Substitutions in an antibody Fv modeled against Avd

The target was the diversity-generating retroelement protein Avd from Chloroflexota.

Target sequence: MQESPIFTRTYDLLRWLLAATRKFPREQRFVLAARVQDAAFDVQAAITAAAQDRSHTAEHLVAADVALALLRKHLLLCHDMALLSADQYRHASELTAEVGRLLGTWRKRAGGES

Starting Fv, numbered sequentially along its heavy (H:) and light (L:) chains: VH: QVQLQESGPGLVKPSQTLSLTCSFSGFLELLFSAVTGWIRQPSGKGLEWLAHINRDDEKSYNPSLKSRLTISKDTSKNQVSLKITSVTAADTAVYFCARINKWTLIIYSWGQGTLVTVSS VL: DIQMTQSTSSLSASVGDRVTITCRASQSIKGDLNWYQQKPGKAVKLLIYWASFLLSGVPSRFSGSGSGTDYTLTISSLQQEDFATYFCQQGYSISITFGQGTKLEIK

Here is the predicted structure of the unmutated complex.
Amino acid sequence: MQESPIFTRTYDLLRWLLAATRKFPREQRFVLAARVQDAAFDVQAAITAAAQDRSHTAEHLVAADVALALLRKHLLLCHDMALLSADQYRHASELTAEVGRLLGTWRKRAGGES
Amino acid sequence: QVQLQESGPGLVKPSQTLSLTCSFSGFLELLFSAVTGWIRQPSGKGLEWLAHINRDDEKSYNPSLKSRLTISKDTSKNQVSLKITSVTAADTAVYFCARINKWTLIIYSWGQGTLVTVSS
Amino acid sequence: DIQMTQSTSSLSASVGDRVTITCRASQSIKGDLNWYQQKPGKAVKLLIYWASFLLSGVPSRFSGSGSGTDYTLTISSLQQEDFATYFCQQGYSISITFGQGTKLEIK
Repeated sequence: MQESPIFTRTYDLLRWLLAATRKFPREQRFVLAARVQDAAFDVQAAITAAAQDRSHTAEHLVAADVALALLRKHLLLCHDMALLSADQYRHASELTAEVGRLLGTWRKRAGGES
Repeated sequence: QVQLQESGPGLVKPSQTLSLTCSFSGFLELLFSAVTGWIRQPSGKGLEWLAHINRDDEKSYNPSLKSRLTISKDTSKNQVSLKITSVTAADTAVYFCARINKWTLIIYSWGQGTLVTVSS
Repeated sequence: DIQMTQSTSSLSASVGDRVTITCRASQSIKGDLNWYQQKPGKAVKLLIYWASFLLSGVPSRFSGSGSGTDYTLTISSLQQEDFATYFCQQGYSISITFGQGTKLEIK
């Protein structure tokens, strides 16, 4: 059984985000780092549910899209607060964009094929 | 197929308590940033948010109705319930269960709705 | 409470028309404005969040714009399946509020 690239790209995003947010100042680890991490784990949970709860795939993918949108907003705030460098923010944006592209393709297929 | 399933009494007499239950898949409890809530729509009219509850039992209520509303959850059954006390004809509406992102307040999933009529 | 106003309750249009639906907030909501589509017998669907961000899988003929207090939903070339009621909703205040809805009907 072939594994979908979206799971691999989301895993890569999570690993990178966990490493980057561990370096935040202590105060931000309990607030902004935690919210970044929660949003990223919600993307993973939602796409996992979309694959396993097949009668509701389309609705789980909406949850994934909203979680990804929130993640991007938190990453922008991290950049604006100088918690991520410009290079780190660019890399995070590339990772979320790739997940977003794969998510969009899946949502179109699920919406059109159901 | 909609994940959120509303269950209600159909008909309630004035002054009684209206009770609603929303059932959903356990997969939805995996999300950290989601809340489950209730929105209603009187026939041919606009939408009114009522309440929502998160995983940690934190509750928010529409201030104009707060004294009449109670939201609760049963995590073991994957259910969220709403009670509205002292109902009148103004409470006649379609009642929707909804999933909401607790930080952005984006409503990303809606149930099909259940009609409740308040009549003698 | 932030009041959301959709001044047009009903709008008649033909397939192929460009349609614009407006929504006004009683105070600035800083772009925290979402649009939903409601059809009889179907679940309400999210179309646009944060004023202008199109949810993945929503047709590109839908677009949103606006800032501050004034927001619009535009359908660039109306299709048969677009006849529905459209609601705006602010996500700026924890006390969620909706516009009254605009019903888009076939001419």

All structures were computed models of the complex, and all binding outcomes were predicted from them rather than measured.

Under the first substitution, H:F32→K, predicted affinity moved upward. In CDR-H1, the phenylalanine had rested against D38, F41 and D42 of the target, whose residues carry no prefix here. Lysine gave up the packing against F41 and D42 but stayed beside D38 and kept a backbone hydrogen bond to D42. A positive charge probably suited this acidic patch, and the mutant became the parent sequence.

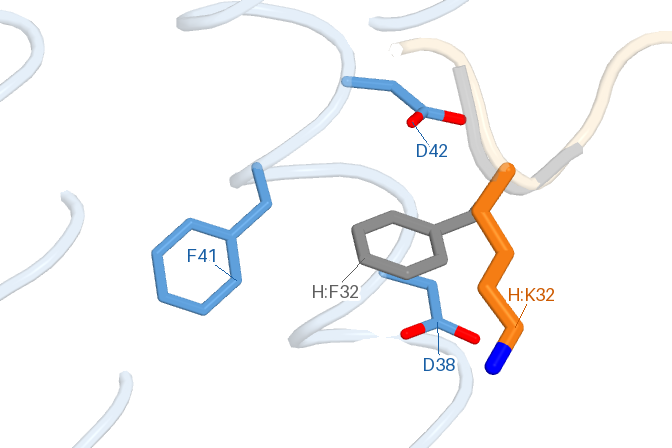
H:F32→K beside D38, F41 and D42, with the old side chain gray, the new one orange and target residues blue. Each close-up shows one of several predicted models, with close polar atoms joined by dashes; the text goes by what most predictions agree on, which may be fewer bonds.

The sequence containing H:S33→N and H:T104→Y was predicted to bind about as tightly as its parent. Asparagine preserved the serine's hydrogen bonds to D42 and reached L70. In CDR-H3, tyrosine lay against L70 and K73, where threonine had only grazed L70. H:Y108 gained V62, while H:I106 lost V66. The added contacts brought no net advantage, and neither substitution was kept.

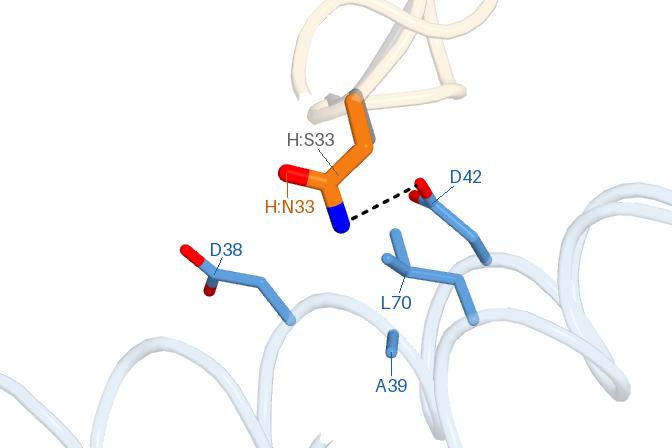
H:S33→N with target residues D38, A39, D42 and L70.

In the next mutant, H:L30→F and L:S56→Y lowered predicted binding. Phenylalanine, like leucine, only brushed D42 and A45. The CDR-L2 tyrosine traded the serine's packing against R107 for D65, G100 and G104, and added hydrogen bonds to D65 and R72. Elsewhere, H:Q3 lost its backbone hydrogen bond to E59. These mixed changes did not clearly explain the decline, and the pair was dropped.

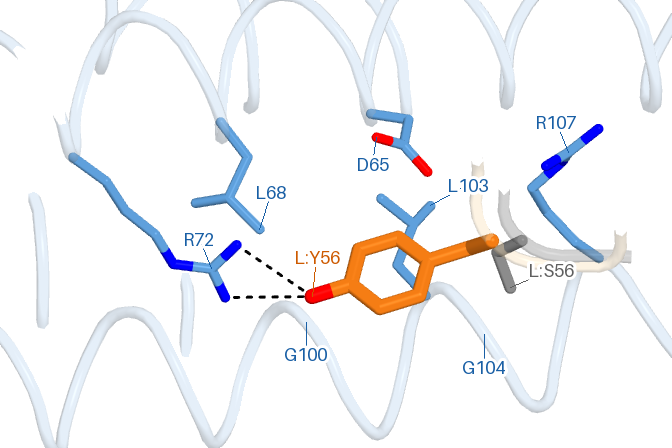
L:S56→Y among target residues including D65, R72, G100, G104 and R107.

The modeled interaction between the target and the variant with H:T104→V and H:Y108→L benefited. Valine settled against L70, and leucine spanned V62, A63 and V66, where the parent's tyrosine had touched only A63. Aliphatic side chains in CDR-H3 plausibly fitted this nonpolar helical face better, although their contributions could not be separated. Both were carried forward.

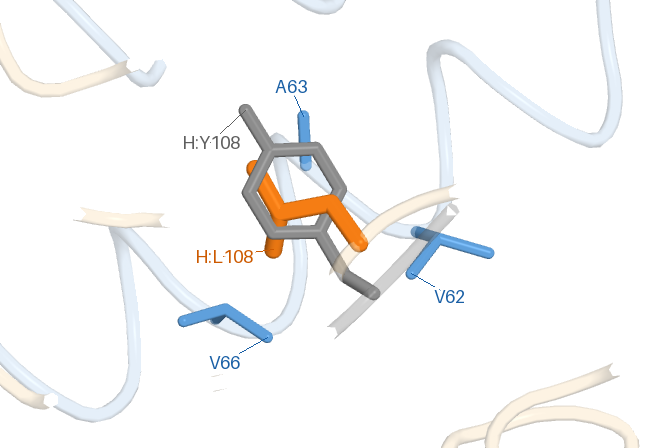
H:Y108→L with target residues V62, A63 and V66.

With H:L28→F in CDR-H1, predicted binding went up. Leucine had scarcely reached H60 of the target, whereas the ring lay against both H56 and H60. The framework residue H:S25 also gained a hydrogen bond to D53, and H:L31 and H:W103 made new contacts, so the benefit may have been partly indirect. This mutant became the parent sequence.

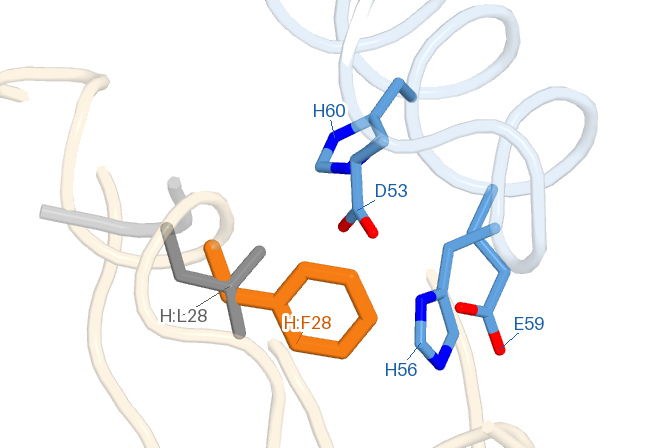
H:L28→F with target residues D53, H56, E59 and H60.

Under H:F28→H and H:V35→A, computed affinity moved upward. Histidine gave up the ring's contacts with the target histidines, position H:35 made no lasting target contact in either form, and L:S56 lost a hydrogen bond to D65. The contacts therefore did not explain the gain. Both substitutions entered the parent sequence.

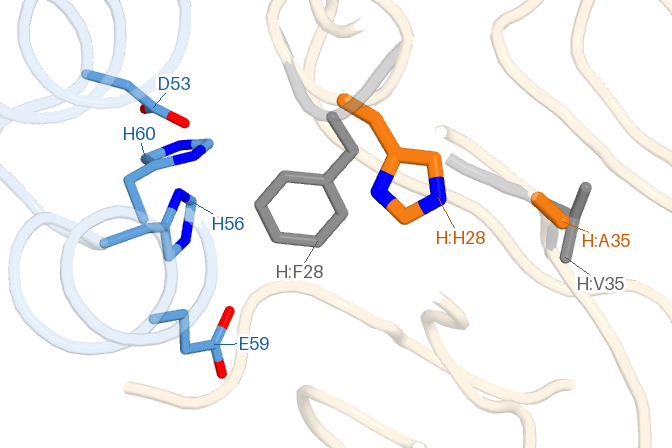
H:F28→H and H:V35→A, shown with target residues D53, H56, E59 and H60.

The sequence containing H:K32→N and H:S33→H was predicted to bind far more loosely. Both new residues formed hydrogen bonds to D42, but the salt bridge that the parent's lysine made with D38 disappeared, as did the contact of H:W103 with D42. Loss of the charge, extra bulk at H:33, or both could have been responsible. The parent sequence was retained.

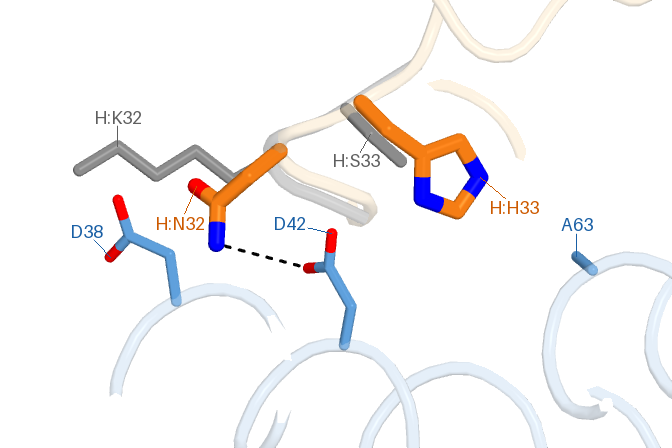
H:K32→N and H:S33→H with target residues D38, D42 and A63.

Next, H:F27→T and H:K32→H lowered predicted binding. Phenylalanine had covered A49, Q52 and D53, of which threonine reached only A49. Histidine lay against D38 and D42 but, being mostly uncharged at neutral pH, offered no replacement for the salt bridge. Either loss may have mattered, and the mutant was set aside.

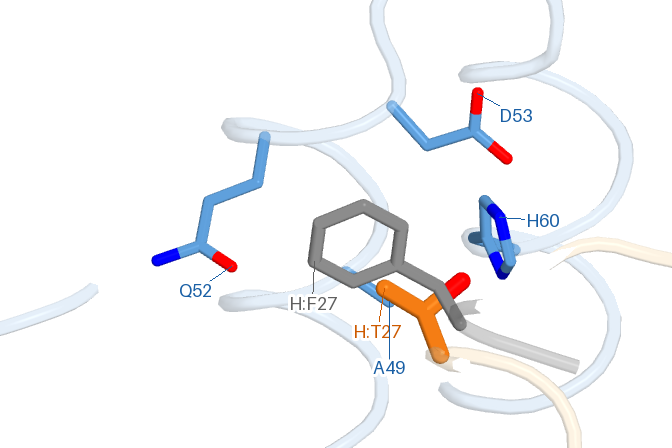
H:F27→T with target residues A49, Q52, D53 and H60.

The predicted interaction between the target and the variant carrying H:L31→F and H:S109→V suffered greatly. Phenylalanine in CDR-H1 met D42, A45 and A46 just as leucine had, and valine in CDR-H3 remained against E59. L:Y49 lost its hydrogen bond to the D65 backbone, but others formed elsewhere. Little in the contacts accounted for so large a decline, and neither substitution was kept.

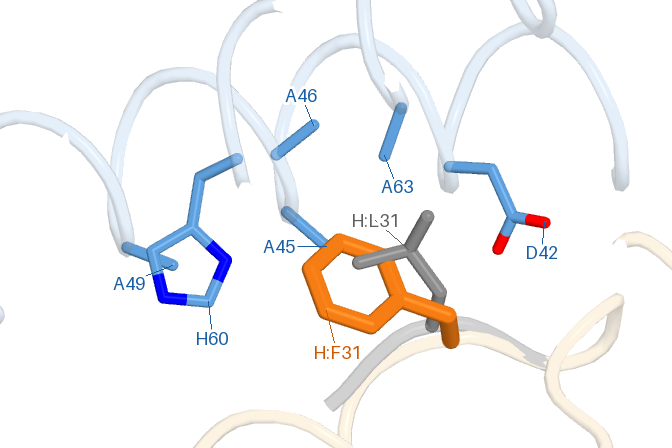
H:L31→F among target residues including D42, A45 and A46.

With H:L30→Y, modeled binding went down sharply. Leucine had only skimmed A45 and A49, while tyrosine pressed against A45, A46, A49 and H60 and formed a hydrogen bond to that histidine. Meanwhile H:R99 lost its own bond to H60, H:L31 lost A45, and H:S25 switched from D53 to H56. The tyrosine appeared to gain its contacts at the expense of its neighbors, and it was not adopted.

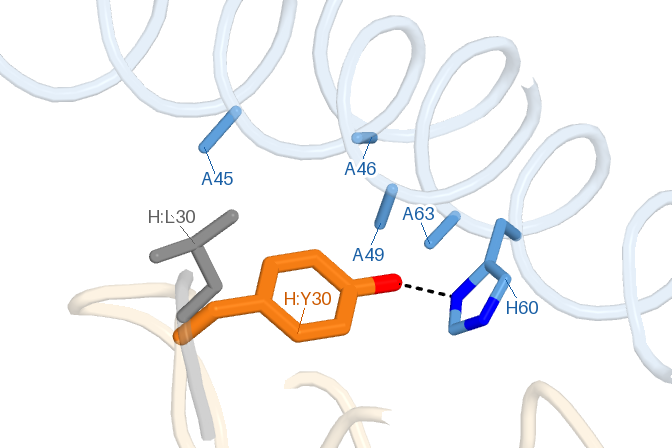
H:L30→Y with target residues A45, A46, A49, H60 and A63.

Under H:L30→F alone, predicted affinity hardly moved, and the parent sequence stood. The ring remained peripheral, lightly touching A45, T48 and A49. This suggested that the tyrosine's penalty arose from its hydroxyl group and the position it took, more than from ring size. It also pointed to L:S56→Y as the likelier liability in the earlier pair, although the parent had since changed.

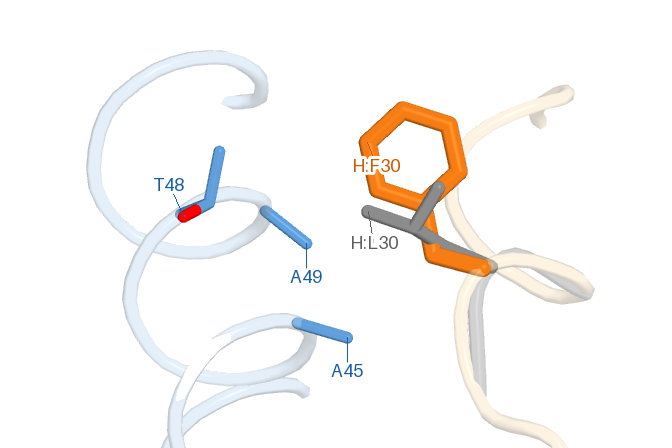
H:L30→F with target residues A45, T48 and A49.

The sequence containing H:L108→N was expected to bind much more loosely. Asparagine kept A63 but lost V62 and V66, and L:Y49 lost both its contact with V66 and its bond to the D65 backbone. Because asparagine is close to leucine in size, its polarity was the probable difficulty on this hydrophobic surface. Leucine was retained.

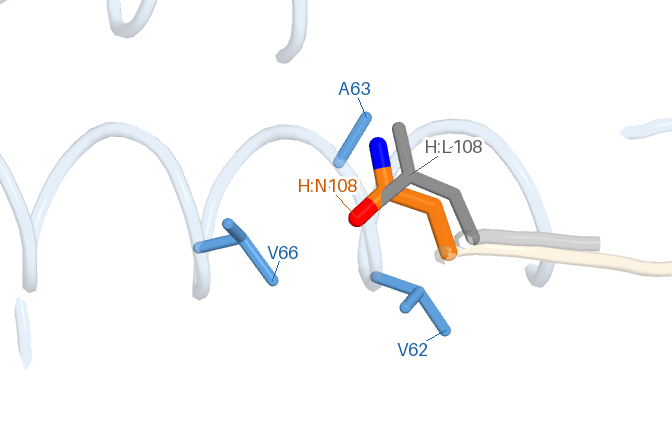
H:L108→N with target residues V62, A63 and V66.

Together, H:L31→K and H:K32→Q lowered computed binding. The new lysine kept the leucine's contacts, reached A63 and formed a hydrogen bond to H60, while H:R99 lost its bond to that residue. Glutamine kept the backbone bond to D42 but no longer engaged D38. A positive charge one position earlier apparently could not stand in for the salt bridge, and the pair was dropped.

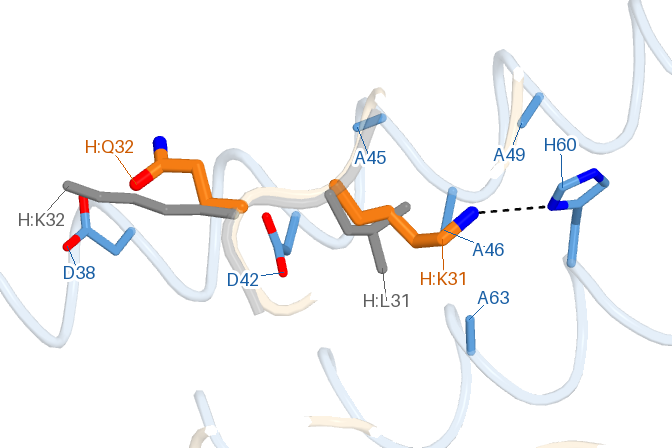
H:L31→K and H:K32→Q among target residues including D38, D42, H60 and A63.

The modeled interaction between the target and the H:F27→V variant was essentially unaffected. Valine held A49 and D53 while losing Q52, which suggested that neither the aromatic ring nor the Q52 contact was essential. The parent sequence was left unchanged.

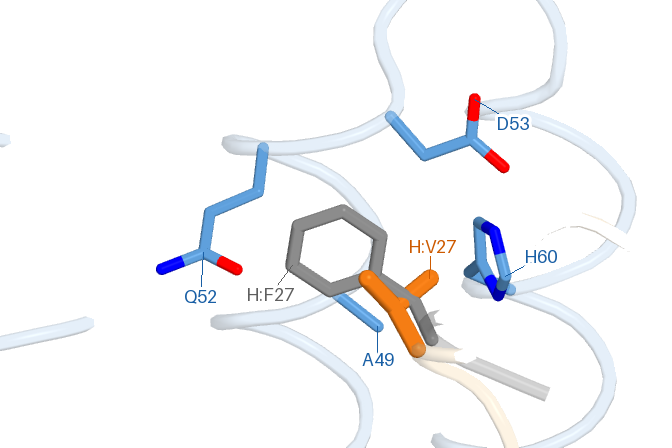
H:F27→V with target residues A49, Q52, D53 and H60.

The best design carried H:L28→H, H:F32→K, H:V35→A, H:T104→V and H:Y108→L. It was predicted to bind far better than the starting Fv, through a confidently modeled interface.

Final sequence: VH: QVQLQESGPGLVKPSQTLSLTCSFSGFHELLKSAATGWIRQPSGKGLEWLAHINRDDEKSYNPSLKSRLTISKDTSKNQVSLKITSVTAADTAVYFCARINKWVLIILSWGQGTLVTVSS VL: DIQMTQSTSSLSASVGDRVTITCRASQSIKGDLNWYQQKPGKAVKLLIYWASFLLSGVPSRFSGSGSGTDYTLTISSLQQEDFATYFCQQGYSISITFGQGTKLEIK

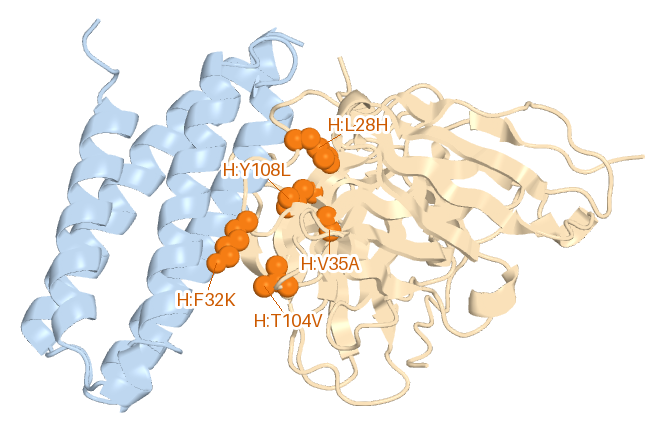
The whole final complex, with the target pale blue, the binder pale orange and side chains differing from the start as orange spheres.

Overall, the predictions favored matching an acidic patch and a nonpolar patch on the target's helices. At the first, they favored a positive side chain at H:32 to pair with D38, alongside a small hydrogen-bonding residue at H:33 for D42 and leucine at H:31 against A45 and A46. At the second, they favored aliphatic leucine at H:108 across V62, A63 and V66, accompanied by H:W103 and H:V104 against L70. A hydrophobic residue at H:27, whether phenylalanine or valine, covered A49 and D53, while L:Y49, L:W50, L:L55 and L:S56 held the surface around D65, A69 and R107.

The predictions disfavored polar asparagine at H:108 and tyrosine at H:30. On the less certain evidence of paired substitutions, they also argued against removing the charge at H:32 or placing aromatic bulk at H:31, H:33 or L:56. Additional contacts were a poor guide to predicted affinity, especially when they displaced existing ones such as the hydrogen bond from H:R99 to the target's H60.